A polar protein surface poses a chemical problem: its side chains already have water as a partner, and a binder must repay each hydrogen bond it displaces. The site here, on a STAS domain-containing protein, mixes helix, strand and loop, with many glutamines among some nonpolar side chains. The binder is a nanobody, numbered sequentially along its chain rather than by an antibody scheme. All structures and effects on binding are computed, not measured.

Target: MVQYLNQQLVVSGKIDFENAEQQYQAGLAIIKKQQSFPLVVDLTELEHGSTLALAVLVQWLRETPKNTGLHFKNVPEKMLKIIQACHLQDDLQMI

Starting nanobody: EVQLQASGGGLVQAGGSLRLSCAASGSVDRLSFPAWYRQSPGKERELVAKSGDGGTNYADSVKGRFTISNDAAKNTVDLQMNSLKPEDTAVYYCNALAESTRRGNIEVIDVWGQGTQVTVSS

Here is the predicted structure of the unmutated complex.
Amino acid sequence: MVQYLNQQLVVSGKIDFENAEQQYQAGLAIIKKQQSFPLVVDLTELEHGSTLALAVLVQWLRETPKNTGLHFKNVPEKMLKIIQACHLQDDLQMI
Amino acid sequence: EVQLQASGGGLVQAGGSLRLSCAASGSVDRLSFPAWYRQSPGKERELVAKSGDGGTNYADSVKGRFTISNDAAKNTVDLQMNSLKPEDTAVYYCNALAESTRRGNIEVIDVWGQGTQVTVSS
Repeated sequence: MVQYLNQQLVVSGKIDFENAEQQYQAGLAIIKKQQSFPLVVDLTELEHGSTLALAVLVQWLRETPKNTGLHFKNVPEKMLKIIQACHLQDDLQMI
Repeated sequence: EVQLQASGGGLVQAGGSLRLSCAASGSVDRLSFPAWYRQSPGKERELVAKSGDGGTNYADSVKGRFTISNDAAKNTVDLQMNSLKPEDTAVYYCNALAESTRRGNIEVIDVWGQGTQVTVSS
């Protein structure tokens, strides 16, 4: 589930093959409304890191100025391992 | 389906005022990022006013004359237009993100109103 709360893009629950496109479009709609960057992406309630979830995060990032407009907060440990395995730790700004 | 229903347009003399309103239809929990756009004949649609993460922004041509607001209780996006000029003549379109619950899921979708004609005579 993707929401705009407290000036942040909040991700909760899981991202799977059944909902990934809907979650991507919801987050994209929020991103395209931003007047300034960076936008904080809060992953505190993200369940189960996956390569599909990571792909959604990267595609959102690519829609921001210079591919640097998102700061990822509270990245789950499993997602951190996937980021490292994909060699994306320098591309995703984690806070 | 969620839609925005625009109203409040019409014919007004220069110097007059109009209040445009845009109401959500269907099950809408919340509207965010309210905006108004306008389109004059032969021109592209242009931003008039928007409200969001960095506060409220107005086009230079309407600053000080127009005020955007939203009413959370009615789920409406409003545009108060004062000191109208003939160059304000256009079709006005509202836009917002609608948050709604469908079958236990929250959806966020970008929605547009159908437009309302504003004509300002000299």

This first working design has no reliably predicted position on the target. Each step mutates the working design, the best so far, and is compared with it.

## Step 1: positions 95 and 110

Are N95Y and D110N beneficial, detrimental or neutral? Detrimental, by prediction. In CDR3, an amide becomes an aromatic ring and a negative charge disappears. Neither design docks convincingly, so contacts cannot explain the decline, and the pair is dropped.

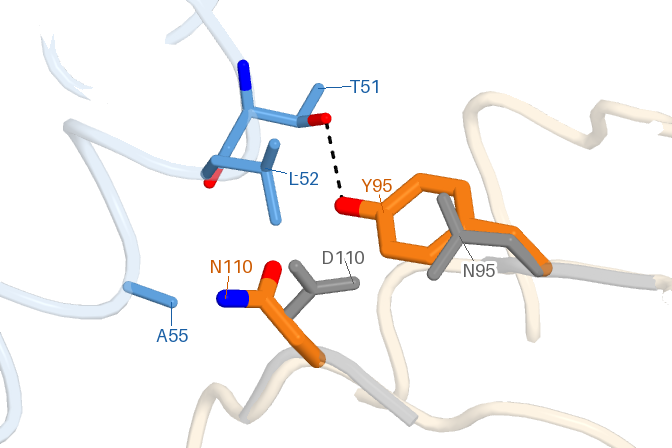
D110N and N95Y near target Thr51, Leu52 and Ala55, with the old binder laid onto the new pose (old side chains gray, new ones orange, target residues blue). Each close-up shows one of several predicted models, with close polar atoms joined by dashes; the discussion ignores those that don't recur across predictions.

## Step 2: positions 53 and 97

What is the expected effect of D53F with L97I? Diminished binding. CDR2 trades a carboxylate for a phenyl ring, while a CDR3 side chain branches closer to its backbone. The placement stays uncertain and offers no explanation. Neither mutation is kept.

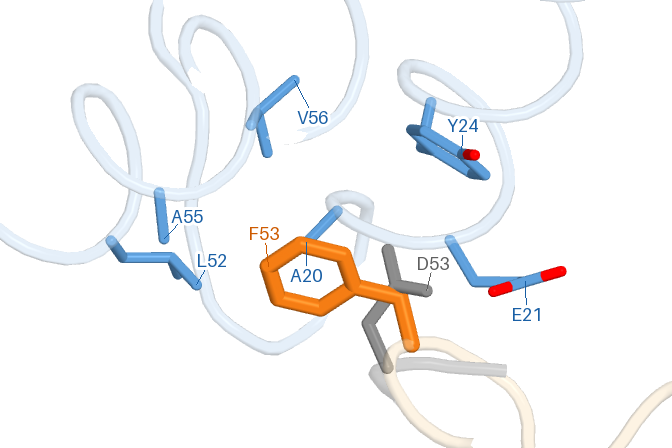
D53F near target Tyr24, Leu52 and Val56, with the old binder laid onto the new pose.

## Step 3: positions 108 and 110

Do V108M and D110N render the binder less effective? Yes, the prediction worsens. CDR3 gains a flexible side chain and again loses the charge of Asp110. Without a dependable pose, the cause is unclear. The starting design stays.

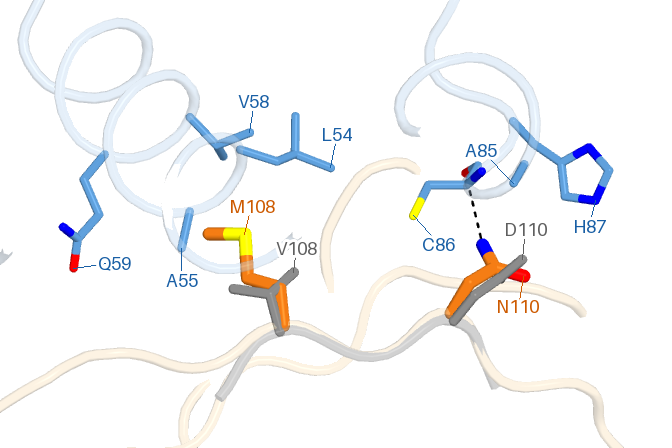
V108M and D110N near target Leu54, Val58 and His87, with the old binder laid onto the new pose.

## Step 4: positions 53, 57 and 110

Does the nanobody bind better with D53Q, N57Y and D110E? No, it is predicted to bind worse. The two CDR2 side chains grow, and the CDR3 acid keeps its charge but lengthens. There are still no trustworthy contacts to interpret, and all three are discarded.

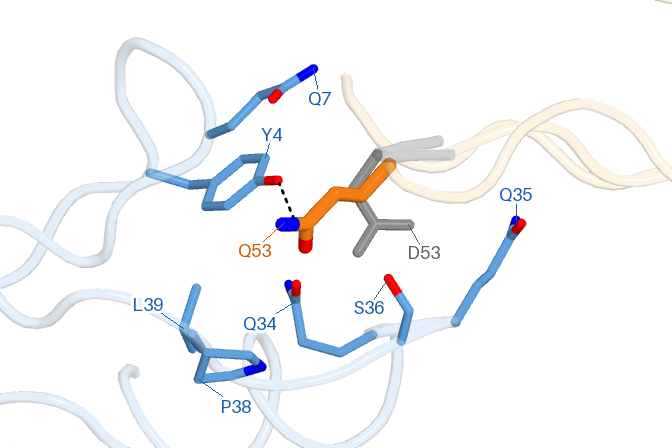
D53Q with target Tyr4, Gln7, Gln35 and Ser36.

## Step 5: positions 33 and 55

Do F33R and G55H help, harm or change nothing? They harm predicted binding. A CDR1 ring becomes a cation, and a flexible CDR2 glycine gains an imidazole. Docking remains unresolved, leaving the result unexplained. Both are set aside.

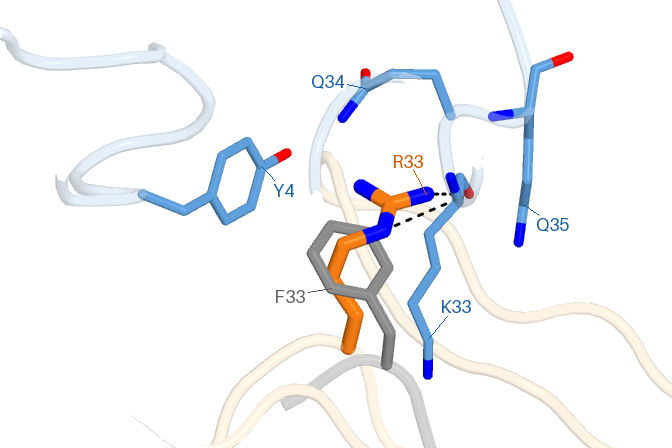
F33R with target Tyr4, Lys33, Gln34 and Gln35.

## Step 6: positions 55, 106 and 107

What should G55Q, I106K and E107L do to binding? They are expected to enhance it, and a credible pose emerges. In CDR3, Lys106 lies against target Met1 and Gln3, and Leu107 against target Gln22. In CDR2, Gln55 just brushes target Gln35.

Leucine may suit the methylene groups of a glutamine better than glutamate does, since it buries no charge, but no mutation can be credited alone. All three enter the working design.

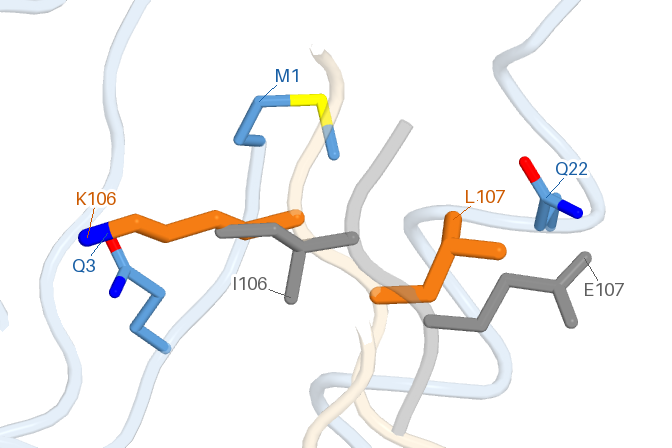
I106K and E107L with target Met1, Gln3 and Gln22.

## Step 7: positions 57 and 105

Do N57L and N105M make the binder less effective? Yes, far less in the model. Asn57 in CDR2 had hydrogen-bonded to target Gln35, while Asn105 in CDR3 only grazed target Met1. Leucine cannot replace that amide pairing, which may be why the pose becomes unreliable, though methionine could contribute. Both asparagines stay.

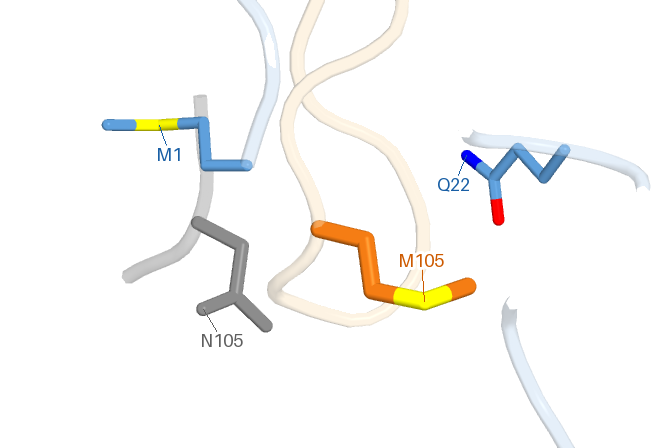
N105M with target Met1 and Gln22.

## Step 8: positions 30, 52 and 97

Is binding better with R30N, G52Y and L97F? No, it is predicted to be much worse, with no dependable pose. Arg30 in CDR1 had hydrogen-bonded to the backbone of target Tyr4, and the backbone of Gly52 in CDR2 to target Gln35. Leu97 had rested against the target's helical Ala29, Ile30 and Lys33.

Asparagine may lack the reach, and either new ring may crowd a close fit. None is retained.

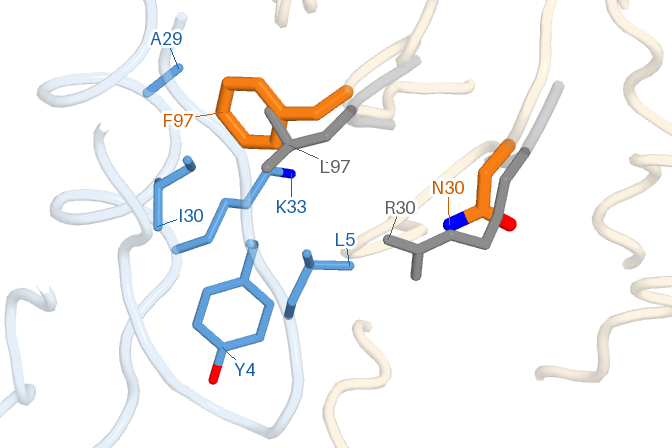
L97F and R30N near target Tyr4, Ala29, Ile30 and Lys33, with the variant laid onto the earlier design's pose.

## Step 9: positions 33 and 105

Are F33R and N105K favorable, unfavorable or neutral? Strongly unfavorable, as computed. The binder's Phe33 had nestled against target Tyr4 and Lys33, its backbone hydrogen-bonding to that lysine, whereas Asn105 had only skimmed target Met1. Arginine removes the ring and would bring like charges together, a plausible but unisolated reason for losing the pose. The pair is dropped.

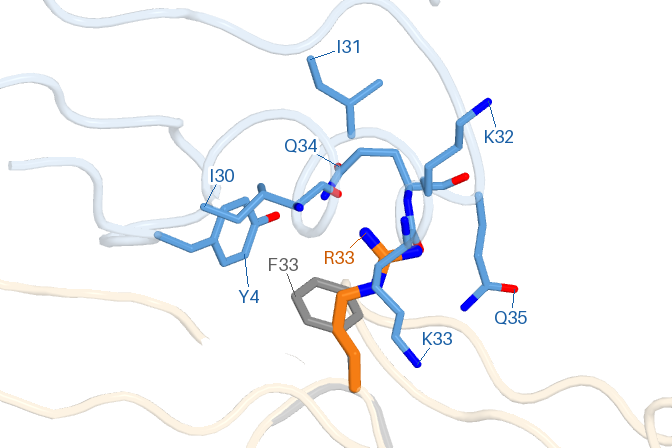
F33R near target Tyr4, Ile30 and Lys33, with the variant laid onto the earlier design's pose.

## Step 10: positions 33 and 96

What effect is expected from F33Y with A96S? Sharply diminished binding. Each adds just a hydroxyl: one to the ring beside target Tyr4 and Lys33, the other to a CDR3 alanine in slight contact with that lysine. Yet the docking becomes uncertain. Burying an unpartnered hydroxyl could be the cost, at either position. Neither stays.

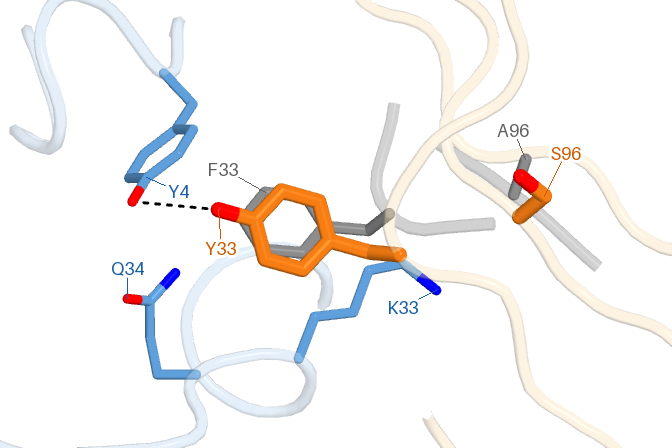
F33Y and A96S with target Tyr4, Lys33 and Gln34.

## Step 11: positions 53 and 105

Do D53Y and N105V weaken the binder? Yes, greatly, by prediction. Asp53 had hydrogen-bonded to target Tyr4 and lain against it and target Gln7. A large ring may not fit there, and the variant has no settled position. Still, Asn105 has changed in three large losses despite its slight contact with target Met1, so it may matter too. Both mutations are discarded.

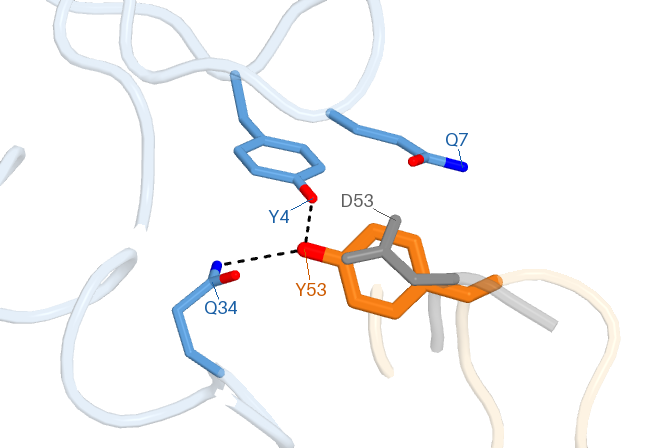
D53Y with target Tyr4, Gln7 and Gln34.

## Step 12: positions 55 and 106

Does the nanobody bind better with Q55T and K106N? Yes, better in the model. Thr55 turns a glancing contact with target Gln35 into a hydrogen bond. Where Lys106 lay against target Met1 and Gln3, Asn106 meets Met1 and Val2, hydrogen-bonds to the Val2 backbone, and uses its own backbone to bond to target Gln22. Short polar side chains may do well here because they have little flexibility to give up.

Elsewhere, Arg30 gains contact with target Leu5, Phe33 reaches target Ile30, and the Gly52 backbone bonds to target Tyr4. Phe33 loses its backbone bond to target Lys33, and Asp53 leaves target Tyr4. Both mutations join the working design.

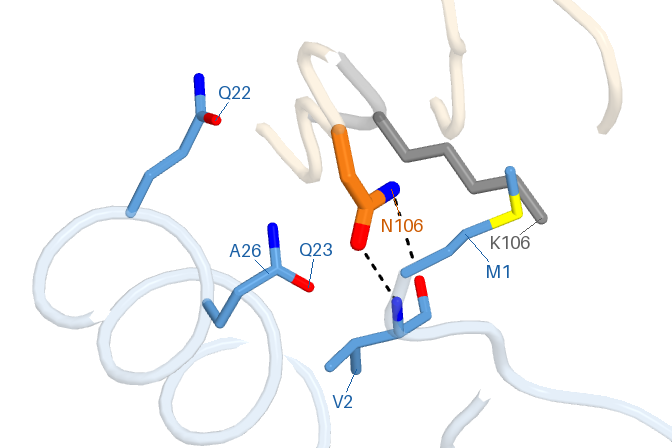
K106N near target Met1, Val2 and Gln22, with the old binder laid onto the new pose.

## Step 13: positions 32 and 51

Are S32R and S51P beneficial, detrimental or neutral? Detrimental, in the prediction. In CDR1, Arg32 hydrogen-bonds to the backbone of target Tyr4, a residue that serine only brushed. In CDR2, Pro51 grazes target Gln35 as serine did. However, the contacts just gained by the binder's Arg30, Phe33 and Gly52 vanish, apparently outweighing the new bond. Both serines stay.

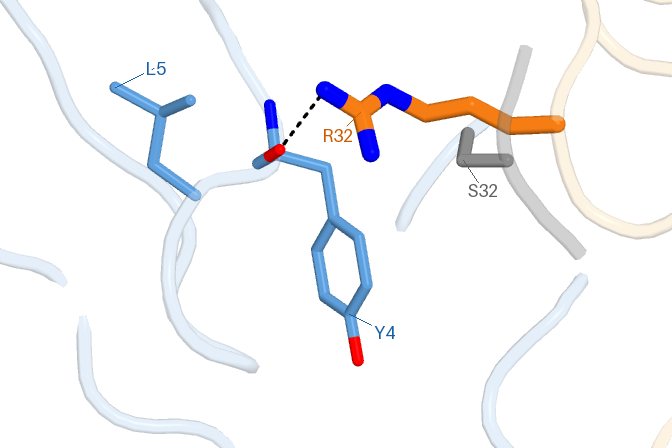
S32R with target Tyr4 and Leu5.

## Step 14: positions 103 and 109

What is the expected effect of R103G and I109L? Enhanced binding. Neither CDR3 position touches the target consistently, before or after, so contacts do not account for the gain. Glycine might let the loop turn more easily, but that is conjecture. Both are carried forward.

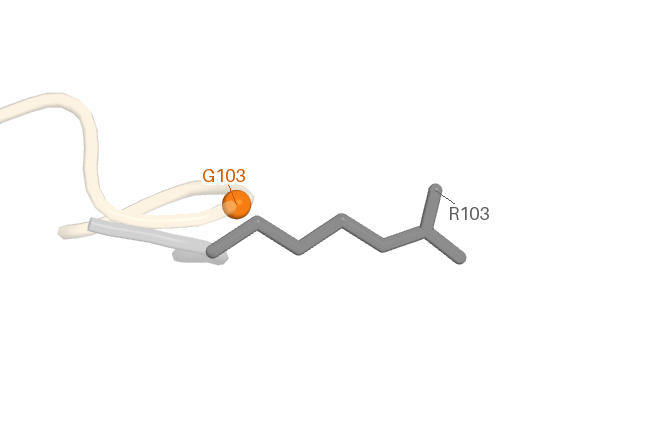
R103G, with no target residue close enough to be drawn.

## Step 15: positions 53, 97 and 106

Do D53P, L97Y and N106S render the binder less effective? Yes, far less, as modelled, and the pose is no longer credible. Asp53 had by now been hydrogen-bonding to target Gln35 and the backbone of Gln35 and Ser36, which proline's side chain cannot do. Tyrosine may crowd Leu97's place on the target helix, and serine may fall short of the target Val2 backbone. The causes cannot be separated, and none of the three is kept.

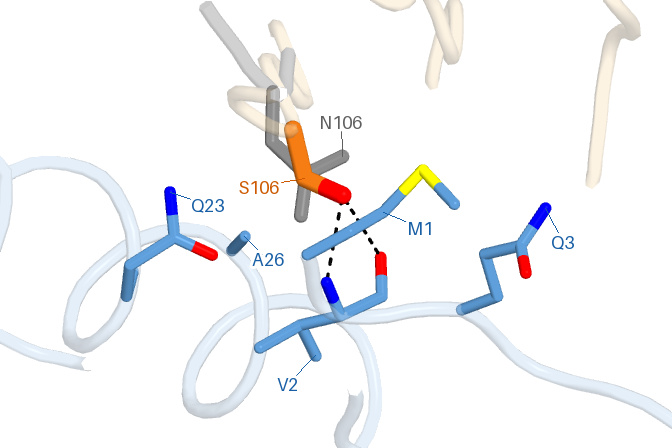
N106S with target Met1, Val2 and Gln3.

## Step 16: positions 53 and 104

Is binding better with D53S and G104R? No, it is predicted to be about the same. Ser53 bonds to target Gln34 instead of Gln35 and Ser36, and Arg104 in CDR3 grazes target Met1 where glycine made no lasting contact. The Gly52 backbone switches from target Tyr4 to Gln35, while Phe33 leaves target Ile30 and Thr101 leaves target Met1.

A small polar residue may suffice at 53, unless arginine masks a loss. The working design is unchanged.

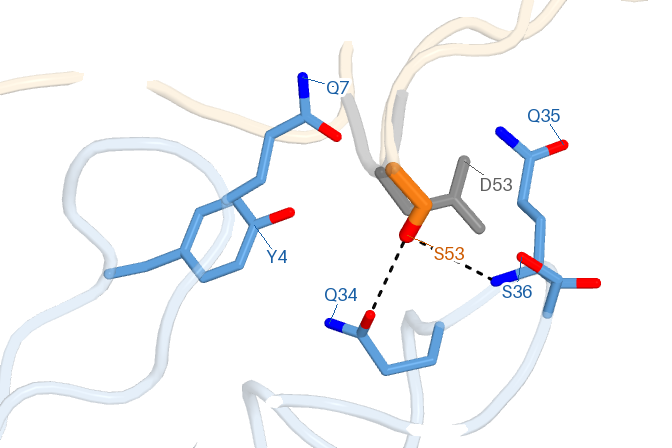
D53S with target Gln34, Gln35 and Ser36.

## Step 17: positions 51, 99 and 101

Do S51F, E99I and T101K help, harm or change nothing? They greatly harm predicted binding. Ser51 had brushed target Gln35. In CDR3, Glu99 had lain along target Gln3 and Tyr4, bonding to the Tyr4 backbone, and Thr101 against target Met1.

None of the replacements holds a contact, the pose moves, and the binder's Arg30, Phe33 and Gly52 lose their contacts with target Leu5, Ile30 and Tyr4, respectively. Isoleucine's inability to replace the glutamate's hydrogen bond may be part of the cause. All three are dropped.

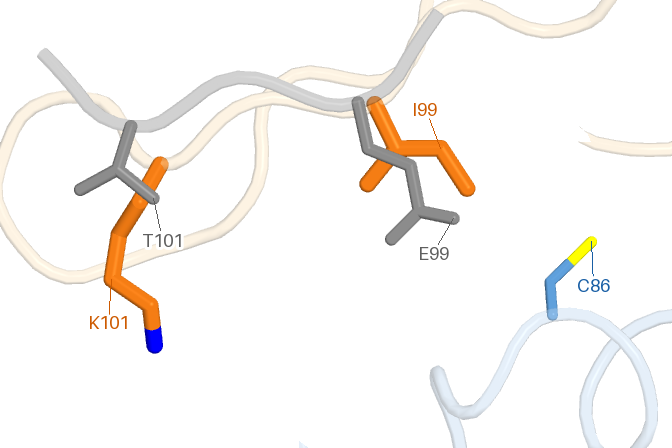
E99I and T101K near target Cys86, with the old binder laid onto the new pose.

## What this target wants

The best design comes from step 14 and differs from the start by G55T, R103G, I106N, E107L and I109L. It is predicted to bind far better, although its modelled interface is only moderately certain.

Final nanobody: EVQLQASGGGLVQAGGSLRLSCAASGSVDRLSFPAWYRQSPGKERELVAKSGDGTTNYADSVKGRFTISNDAAKNTVDLQMNSLKPEDTAVYYCNALAESTRGGNNLVLDVWGQGTQVTVSS

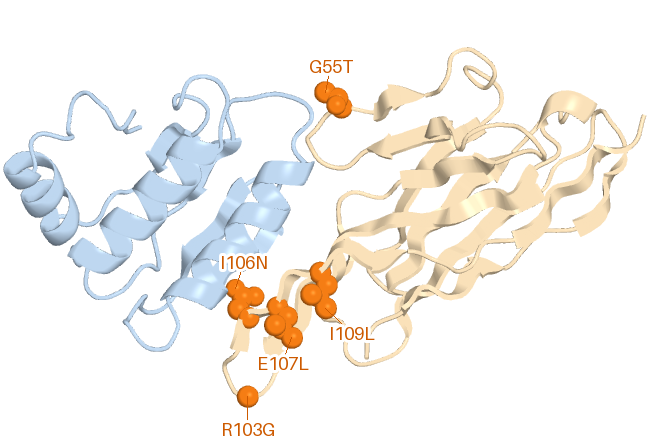
The final complex, with the target pale blue, the binder pale orange and side chains that differ from the start as orange spheres.

Because mutations always came in groups, preferences at single positions are inferences. Along the target's first strand, the predictions favor polar groups that reach the backbone: Glu99 for target Tyr4 and Asn106 for target Val2. The binder's Arg30, Gly52 and Thr101 add contacts with that strand.

On the target helix, they favor nonpolar side chains: Phe33 and Leu97 against target Ile30 and Lys33, and Val108 against target Ala26. The lysine's charged tip takes a salt bridge from Asp110 and a hydrogen bond from Asn95. Around target Gln35, they favor compact hydrogen-bonding residues, namely Asp53, Thr55 and Asn57, with Lys50 alongside.

The predictions disfavor combinations that put rings at binder positions 51, 52, 53, 57 or 97, add polarity to Phe33, remove the polar groups of Asn57 or Glu99, or replace Asn105 or Asp110.